A minibinder against a RelE/ParE family toxin from Asticcacaulis

The surface covered by the binder lay on a type II toxin-antitoxin system toxin of the RelE/ParE family from Asticcacaulis. It consisted of the amino-terminal strand and two helices, where hydrophobic side chains mingled with acidic and basic ones.

The target sequence, possibly one domain of the protein: MSAVKFSLSRQAEHDIREIEDYSAHRGSDKKAADYVRGLFAAFEKLAQRPGIGRARPDIPPPYLVYTVGSHLIIYRYNPKLECVEILNVLHPAMDIEKRLSEAIKEVHKGDADGTR

The starting binder, of 64 residues: MSIEEFRAFLKKMLEAIERQYAEVEERLKKSKGPDREVLERMAVRLDDLWVKTMFALLRVNREQ

Modelled complex:
């Protein structure tokens, strides 16, 4: 198995946990687990081909959108680290602008703390 | 246990889970009758363990 070449923001990890909980309550543990594995397979696909997502007017550059099942993966490619950075995994019914604003703010806060 | 040792442990767990899952999936392709239900239960447990292990690994990678 090749090395993992993607990372998740704190908000993306939270998004995935919410999706898993929702899916388990609505269906079964098997269906929830299968769905979440499908999200991770999509992250690996994006890591191998970062350009397959699409720009959207409501999503600030450099972030792109890729659809998996009922969800939108919001991500960017970091060429210095050769890594796909997953910002959020959102259902279209969510307040996407608010969720992205919070996630971007958190990423920039972490960057400032991590860079000296 | 150090963070590097824990990361290595989680990677080994993922590899083992993936090997077992591949064996279960192959047996499911050939299986009919009562064996199938047992194999499906094994696949569910392996999926669940894979997800939990992957989340743990990603947390460790975030902390460096």
């Amino acid at each position: 198995m090749s090395a993992v070449k993607f990372s998740l923001s704190r908000q993306a990890e939270h998004d995935i946990r919410e999706i898993e909980d929702y899916s388990a309550h609505r269906g079964s543990d098997k269906k929830a687990a299968d769905y979440v594995r499908g999200l991770f397979a999509a992250f690996e696909k994006l890591a191998q081909r970062p350009g397959i997502g699409r720009a959207r007017p409501d999503i600030p550059p450099p972030y792109l959108v890729y659809t998996v099942g009922s969800h939108l993966i919001i991500y960017r490619y970091n060429p210095k680290l050769e890594c796909v950075e997953i910002l959020n995994v959102l259902h279209p019914a969510m307040d996407i602008e608010k969720r992205l604003s919070e996630a971007i703010k958190e990423v920039h806060k972490g960057d400032a703390d991590g860079t000296r | 246990m150090s963070i590097e040792e824990f990361r290595a442990f989680l990677k080994k767990m993922l590899e083992a889970i993936e090997r077992q899952y591949a064996e279960v999936e192959e047996r499911l392709k050939k299986s009919k009758g009562p064996d199938r239900e047992v194999l499906e239960r094994m696949a569910v447990r392996l999926d669940d363990l894979w997800v939990k292990t992957m989340f743990a690994l990603l947390r460790v990678n975030r902390e460096q």

Every structure described here, and every gain or loss of binding, was computed rather than measured. Each trial made replacements in the reference, meaning the best binder so far. The starting design, the first reference, could not be placed on the target with confidence.

Trial 1. Per the model, binding after R62W moved downward. The replacement exchanged a positive charge in the binder's second helix for a large aromatic ring. Neither version had a reliable pose, so no contacts explained the decline, and Arg62 stayed.

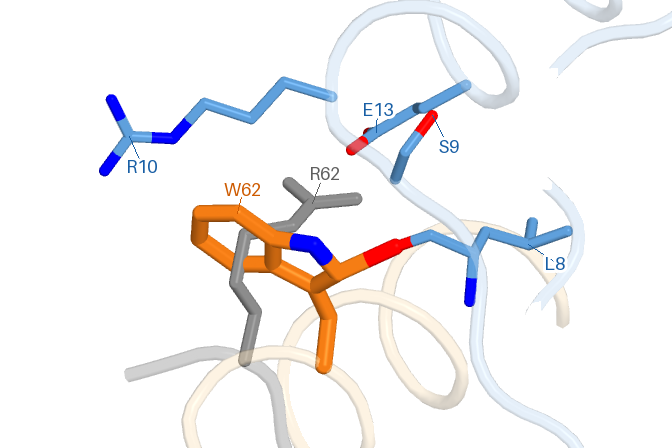
R62W near target Leu8, Ser9, Arg10 and Glu13, with the old side chain gray, the new one orange and the target's residues blue. Throughout, dashed lines are the polar contacts of just the one model drawn; some don't hold up in repeat predictions, and the text doesn't count them.

Trial 2. The predicted consequence of D47I was greatly strengthened binding. The binder now had a well-defined pose, in which Ile47, on its second helix, rested against target Ala33 and Arg37. A methyl group and the aliphatic stem of an arginine probably suited a hydrocarbon better than a carboxylate, which is costly to bury. This variant became the reference.

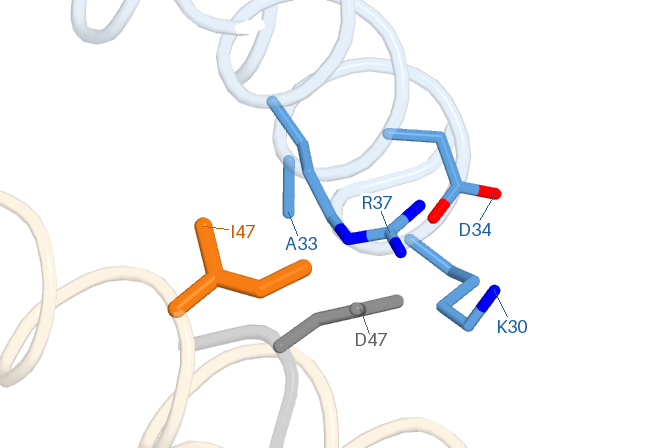
D47I with target Lys30, Ala33, Asp34 and Arg37.

Trial 3. The best guess from the model was that V44N weakened binding severely. Binder Val44, a turn before position 47, had lain against target Asp29 and Lys30; with asparagine, the pose became uncertain. Although both partners were charged, the valine probably used their nonpolar portions, which an amide would match poorly. Val44 was kept.

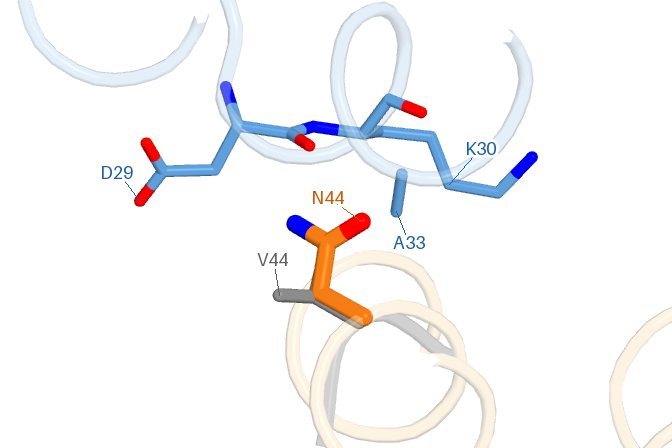
V44N laid onto the earlier design's pose, with target Asp29, Lys30 and Ala33.

Trial 4. With V44T and V51I together, the modelled interaction with the target suffered badly. In the reference, Val44 met target Asp29 and Lys30, and Val51, farther along the same helix, met target Phe40. The variant had no dependable pose. One replacement added a hydroxyl and the other a carbon, but their effects could not be separated here, and neither was adopted.

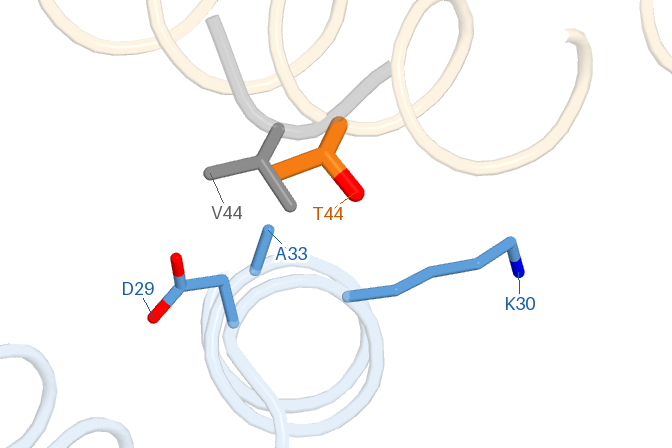
V44T with target Asp29, Lys30 and Ala33.

Trial 5. The predicted interface of V44W was far poorer than that of the reference. The valine's fit against target Asp29 and Lys30 gave way to an uncertain pose, probably because an indole was too large for the space. Taken with the asparagine result, this suggested a need for both small size and nonpolar character. The reference stood.

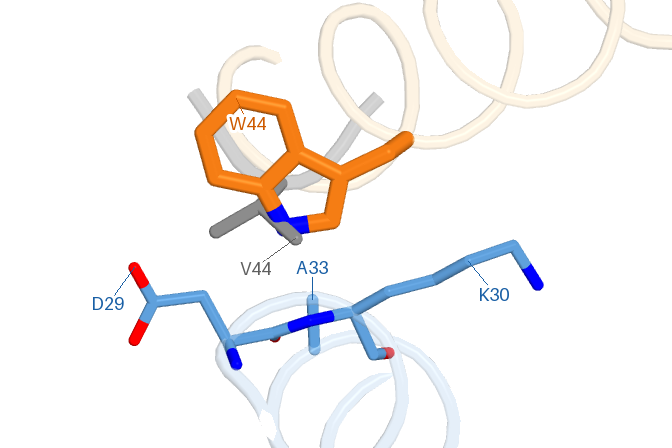
V44W with target Asp29, Lys30 and Ala33.

Trial 6. Given I47F, the model expected improved binding. Phe47 kept the isoleucine's contacts with target Ala33 and Arg37 and also reached Val36, although binder Val51 now only grazed target Phe40. The broader ring apparently covered enough of the target helix to outweigh that loss. Phe47 was carried forward.

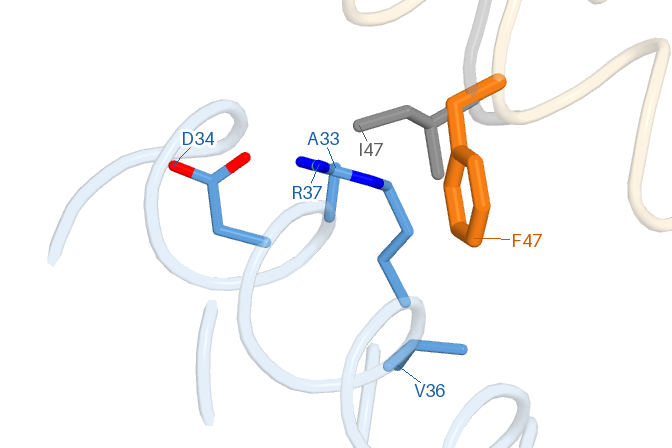
I47F with target Ala33, Asp34, Val36 and Arg37.

Trial 7. After M54L and R59E, both in the second helix, computed binding fell. Leu54 touched target Phe40 as the methionine had. The charge reversal traded the salt bridge between Arg59 and target Glu13 for one between Glu59 and target Arg10, and binder Leu58 lost contact with target Phe6. The new ion pair seemingly did not compensate, though neither replacement could be blamed individually. Both were discarded.

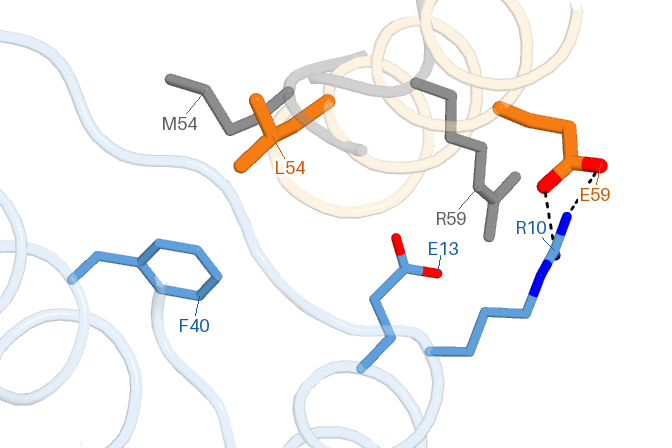
M54L and R59E with target Arg10, Glu13 and Phe40.

Trial 8. F55R resulted in much weaker predicted binding. Phe55, on the second helix, had nestled among target Leu8, Glu13, Ile16, Arg17 and Phe40, where the strand and helices came together. With arginine, no convincing pose emerged. A flexible, charged side chain was presumably a poor substitute for a ring in this largely hydrophobic hollow, and Phe55 remained.

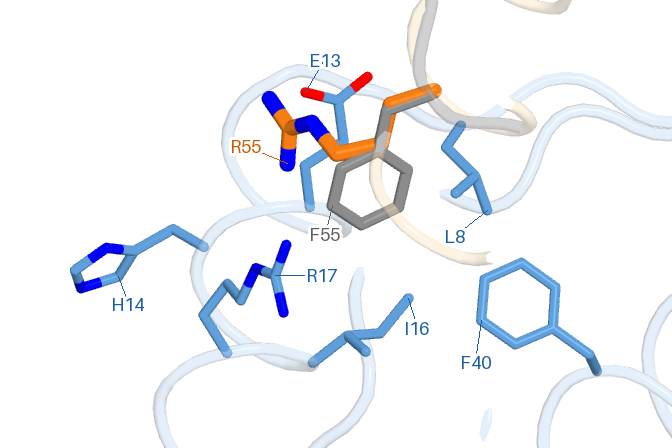
F55R laid onto the earlier design's pose, with target Leu8, Glu13, His14, Ile16, Arg17 and Phe40.

Trial 9. L28I with F55M was estimated to weaken binding sharply. Leu28, in the binder's first helix, had only brushed target Lys30, whereas Phe55 had filled the hollow. The variant could not be positioned reliably. Loss of the ring was the likelier cause, even with a nonpolar substitute, but the branched isoleucine might also have disturbed its helix. Neither replacement was retained.

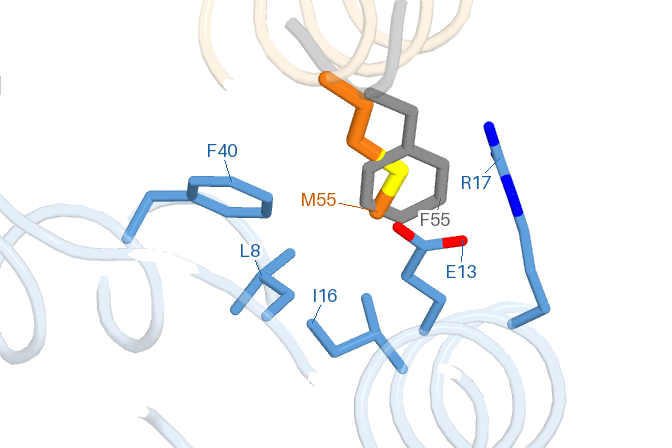
F55M with target Leu8, Glu13, Ile16, Arg17 and Phe40.

Trial 10. With S2T and V51I, the predicted interaction benefited. Position 2, in the binder's amino-terminal loop, made no lasting target contact in either form. Ile51 sat firmly against target Phe40, which the shorter valine had only skimmed. Elsewhere, binder Glu18 gained a salt bridge to target Arg37, Trp50 settled against that same arginine, and Phe47 reached target Glu20. The extra carbon at position 51 was a plausible explanation, though it was not tested alone. Both replacements entered the reference.

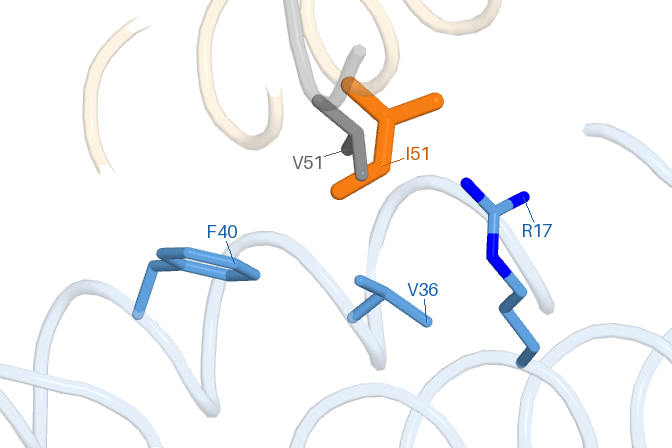
V51I with target Arg17, Val36 and Phe40.

Trial 11. According to the model, V44T alone moved binding downward. Threonine preserved the valine's contact with target Asp29 but not with Lys30, and the salt bridge from binder Glu18 to target Arg37 disappeared. Because the two side chains have nearly the same shape, the exchange of a methyl for a hydroxyl probably mattered more than size. Val44 stayed.

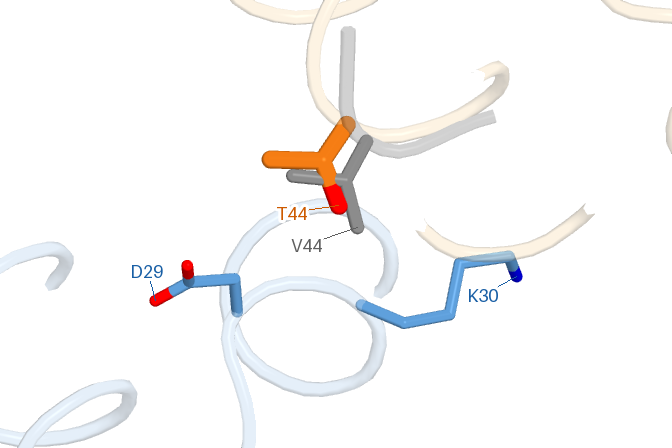
V44T with target Asp29 and Lys30.

Trial 12. The computed consequence of A43K and L58G, both in the second helix, was a large loss of binding. Ala43 had lain against target Lys30, whereas Lys43, longer and of the same charge as that partner, found no stable contact. Leu58 had covered target Phe6 and Leu8, but glycine scarcely reached the strand.

The pose shifted: binder Glu18 and Tyr21 let go of target Arg37, while Ile51 met target Val36, and Asn61 touched target Lys5 and hydrogen-bonded to the backbone of Phe6. These gains apparently fell short, and the pair was dropped.

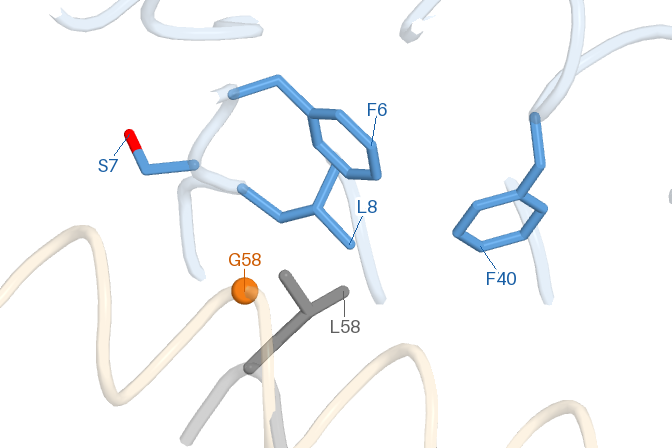
L58G with target Phe6, Ser7, Leu8 and Phe40.

Trial 13. The model's guess was that F55R with L58G weakened binding greatly. The binder took a different pose, with Gly58 off the target. Arg55 formed a salt bridge with target Glu13 and a hydrogen bond to the backbone of Leu8, and lay against both residues and Arg10. It lacked the phenylalanine's contacts with Ile16, Arg17 and Phe40. Polar bonds seemed unable to replace two hydrophobic anchors, and the reference was unchanged.

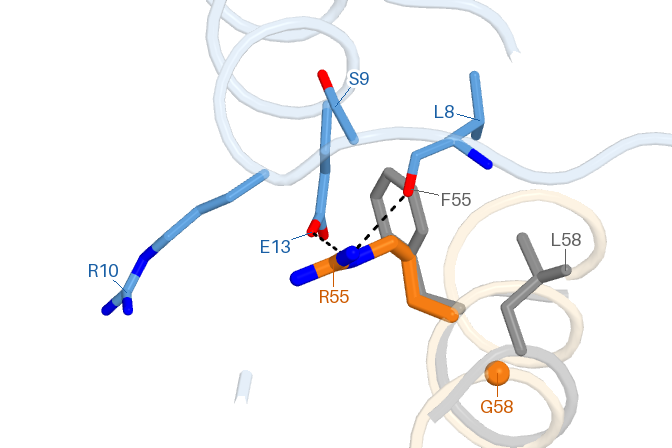
F55R and L58G, with the old binder laid onto the new pose, beside target Leu8, Ser9, Arg10 and Glu13.

Trial 14. With L58G alone, the modelled interaction suffered. Close packing against target Phe6 and Leu8 dwindled to glancing contact. Binder Asn61 again engaged the strand, but Glu18 lost target Arg37 and Glu40 lost target Lys30. Glycine probably both left a gap and loosened the helix. The decline was smaller than in trials 12 and 13, implying that A43K and F55R had each added harm. Leu58 was kept.

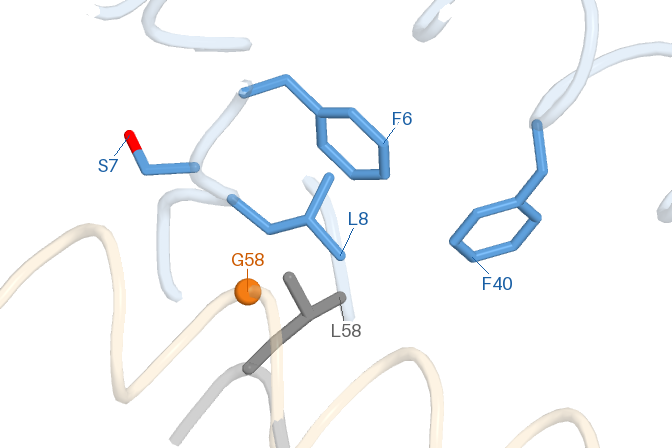
L58G with target Phe6, Ser7, Leu8 and Phe40.

Trial 15. For V44T combined with F55R, the predicted interface was far worse than the reference's. Val44 had rested on target Asp29 and Lys30, and Phe55 in the hollow; without them, the pose was unresolved. V44T alone had cost less, which again pointed to the importance of the ring. Neither replacement was carried forward.

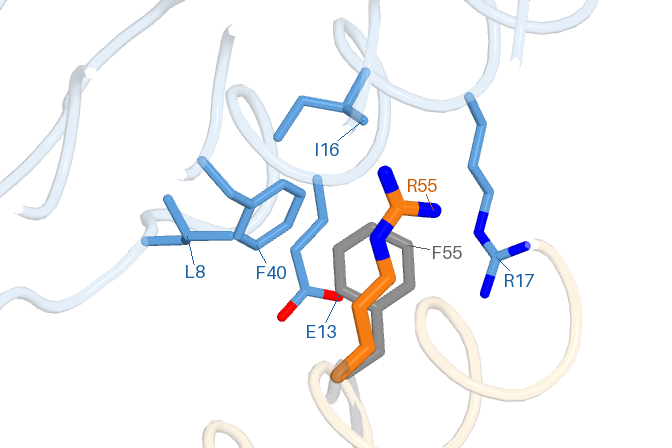
F55R laid onto the earlier design's pose, with target Leu8, Glu13, Ile16, Arg17 and Phe40.

Trial 16. Given Y21I, the model expected diminished binding. Isoleucine at this first-helix position still touched target Arg37, but the salt bridge from binder Glu18 to that arginine was lost. The flat tyrosine ring may have held the guanidinium group in place better than a branched chain could. Tyr21 remained.

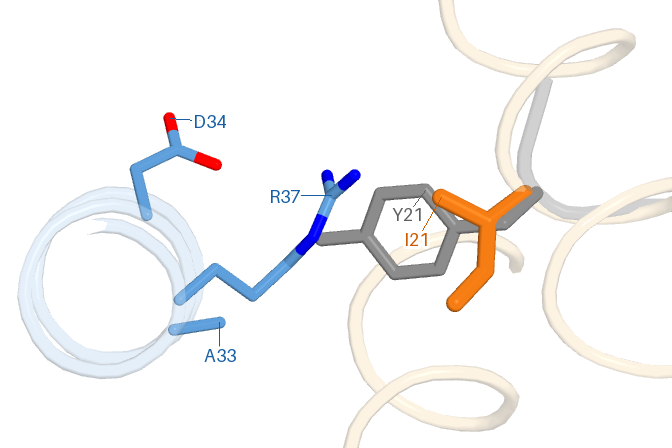
Y21I with target Ala33, Asp34 and Arg37.

The best design overall came from trial 10 and carried S2T, D47F and V51I. It had a confidently modelled interface and far better predicted binding than the start.

Its sequence: MTIEEFRAFLKKMLEAIERQYAEVEERLKKSKGPDREVLERMAVRLFDLWIKTMFALLRVNREQ

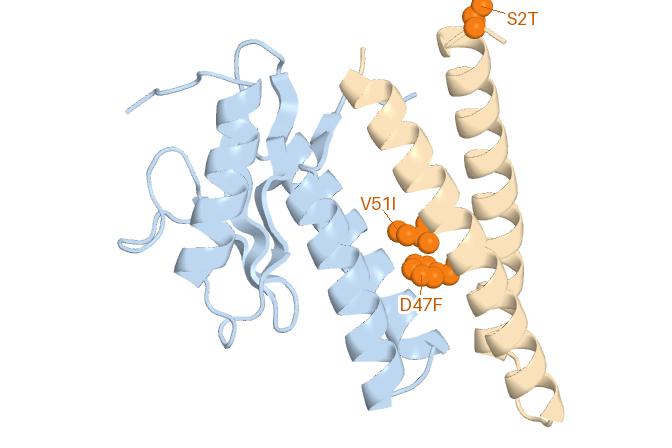
The final complex, with the target pale blue, the binder pale orange and the side chains that differ from the start as orange spheres.

The predictions favored a nonpolar stripe along the binder's second helix. It comprised small side chains at 43 and 44 against target Asp29 and Lys30, phenylalanine at 47 over target Ala33, Val36 and Arg37, phenylalanine at 55 in the hollow, and leucine at 58 on target Phe6 and Leu8. Binder Trp50, Ile51 and Met54 surrounded target Phe40, though their separate contributions were not established.

At the margins, the favored design held target Arg37 with the Tyr21 ring and the Glu18 carboxylate, paired Glu25 with target Lys30, and offered Arg59 and Arg62 to target Glu13. The predictions argued against aspartate at 47, polar or bulky residues at 44, arginine at 55, glycine at 58, isoleucine at 21 and, less directly, lysine at 43. New polar bonds did not rescue variants that gave up hydrophobic packing.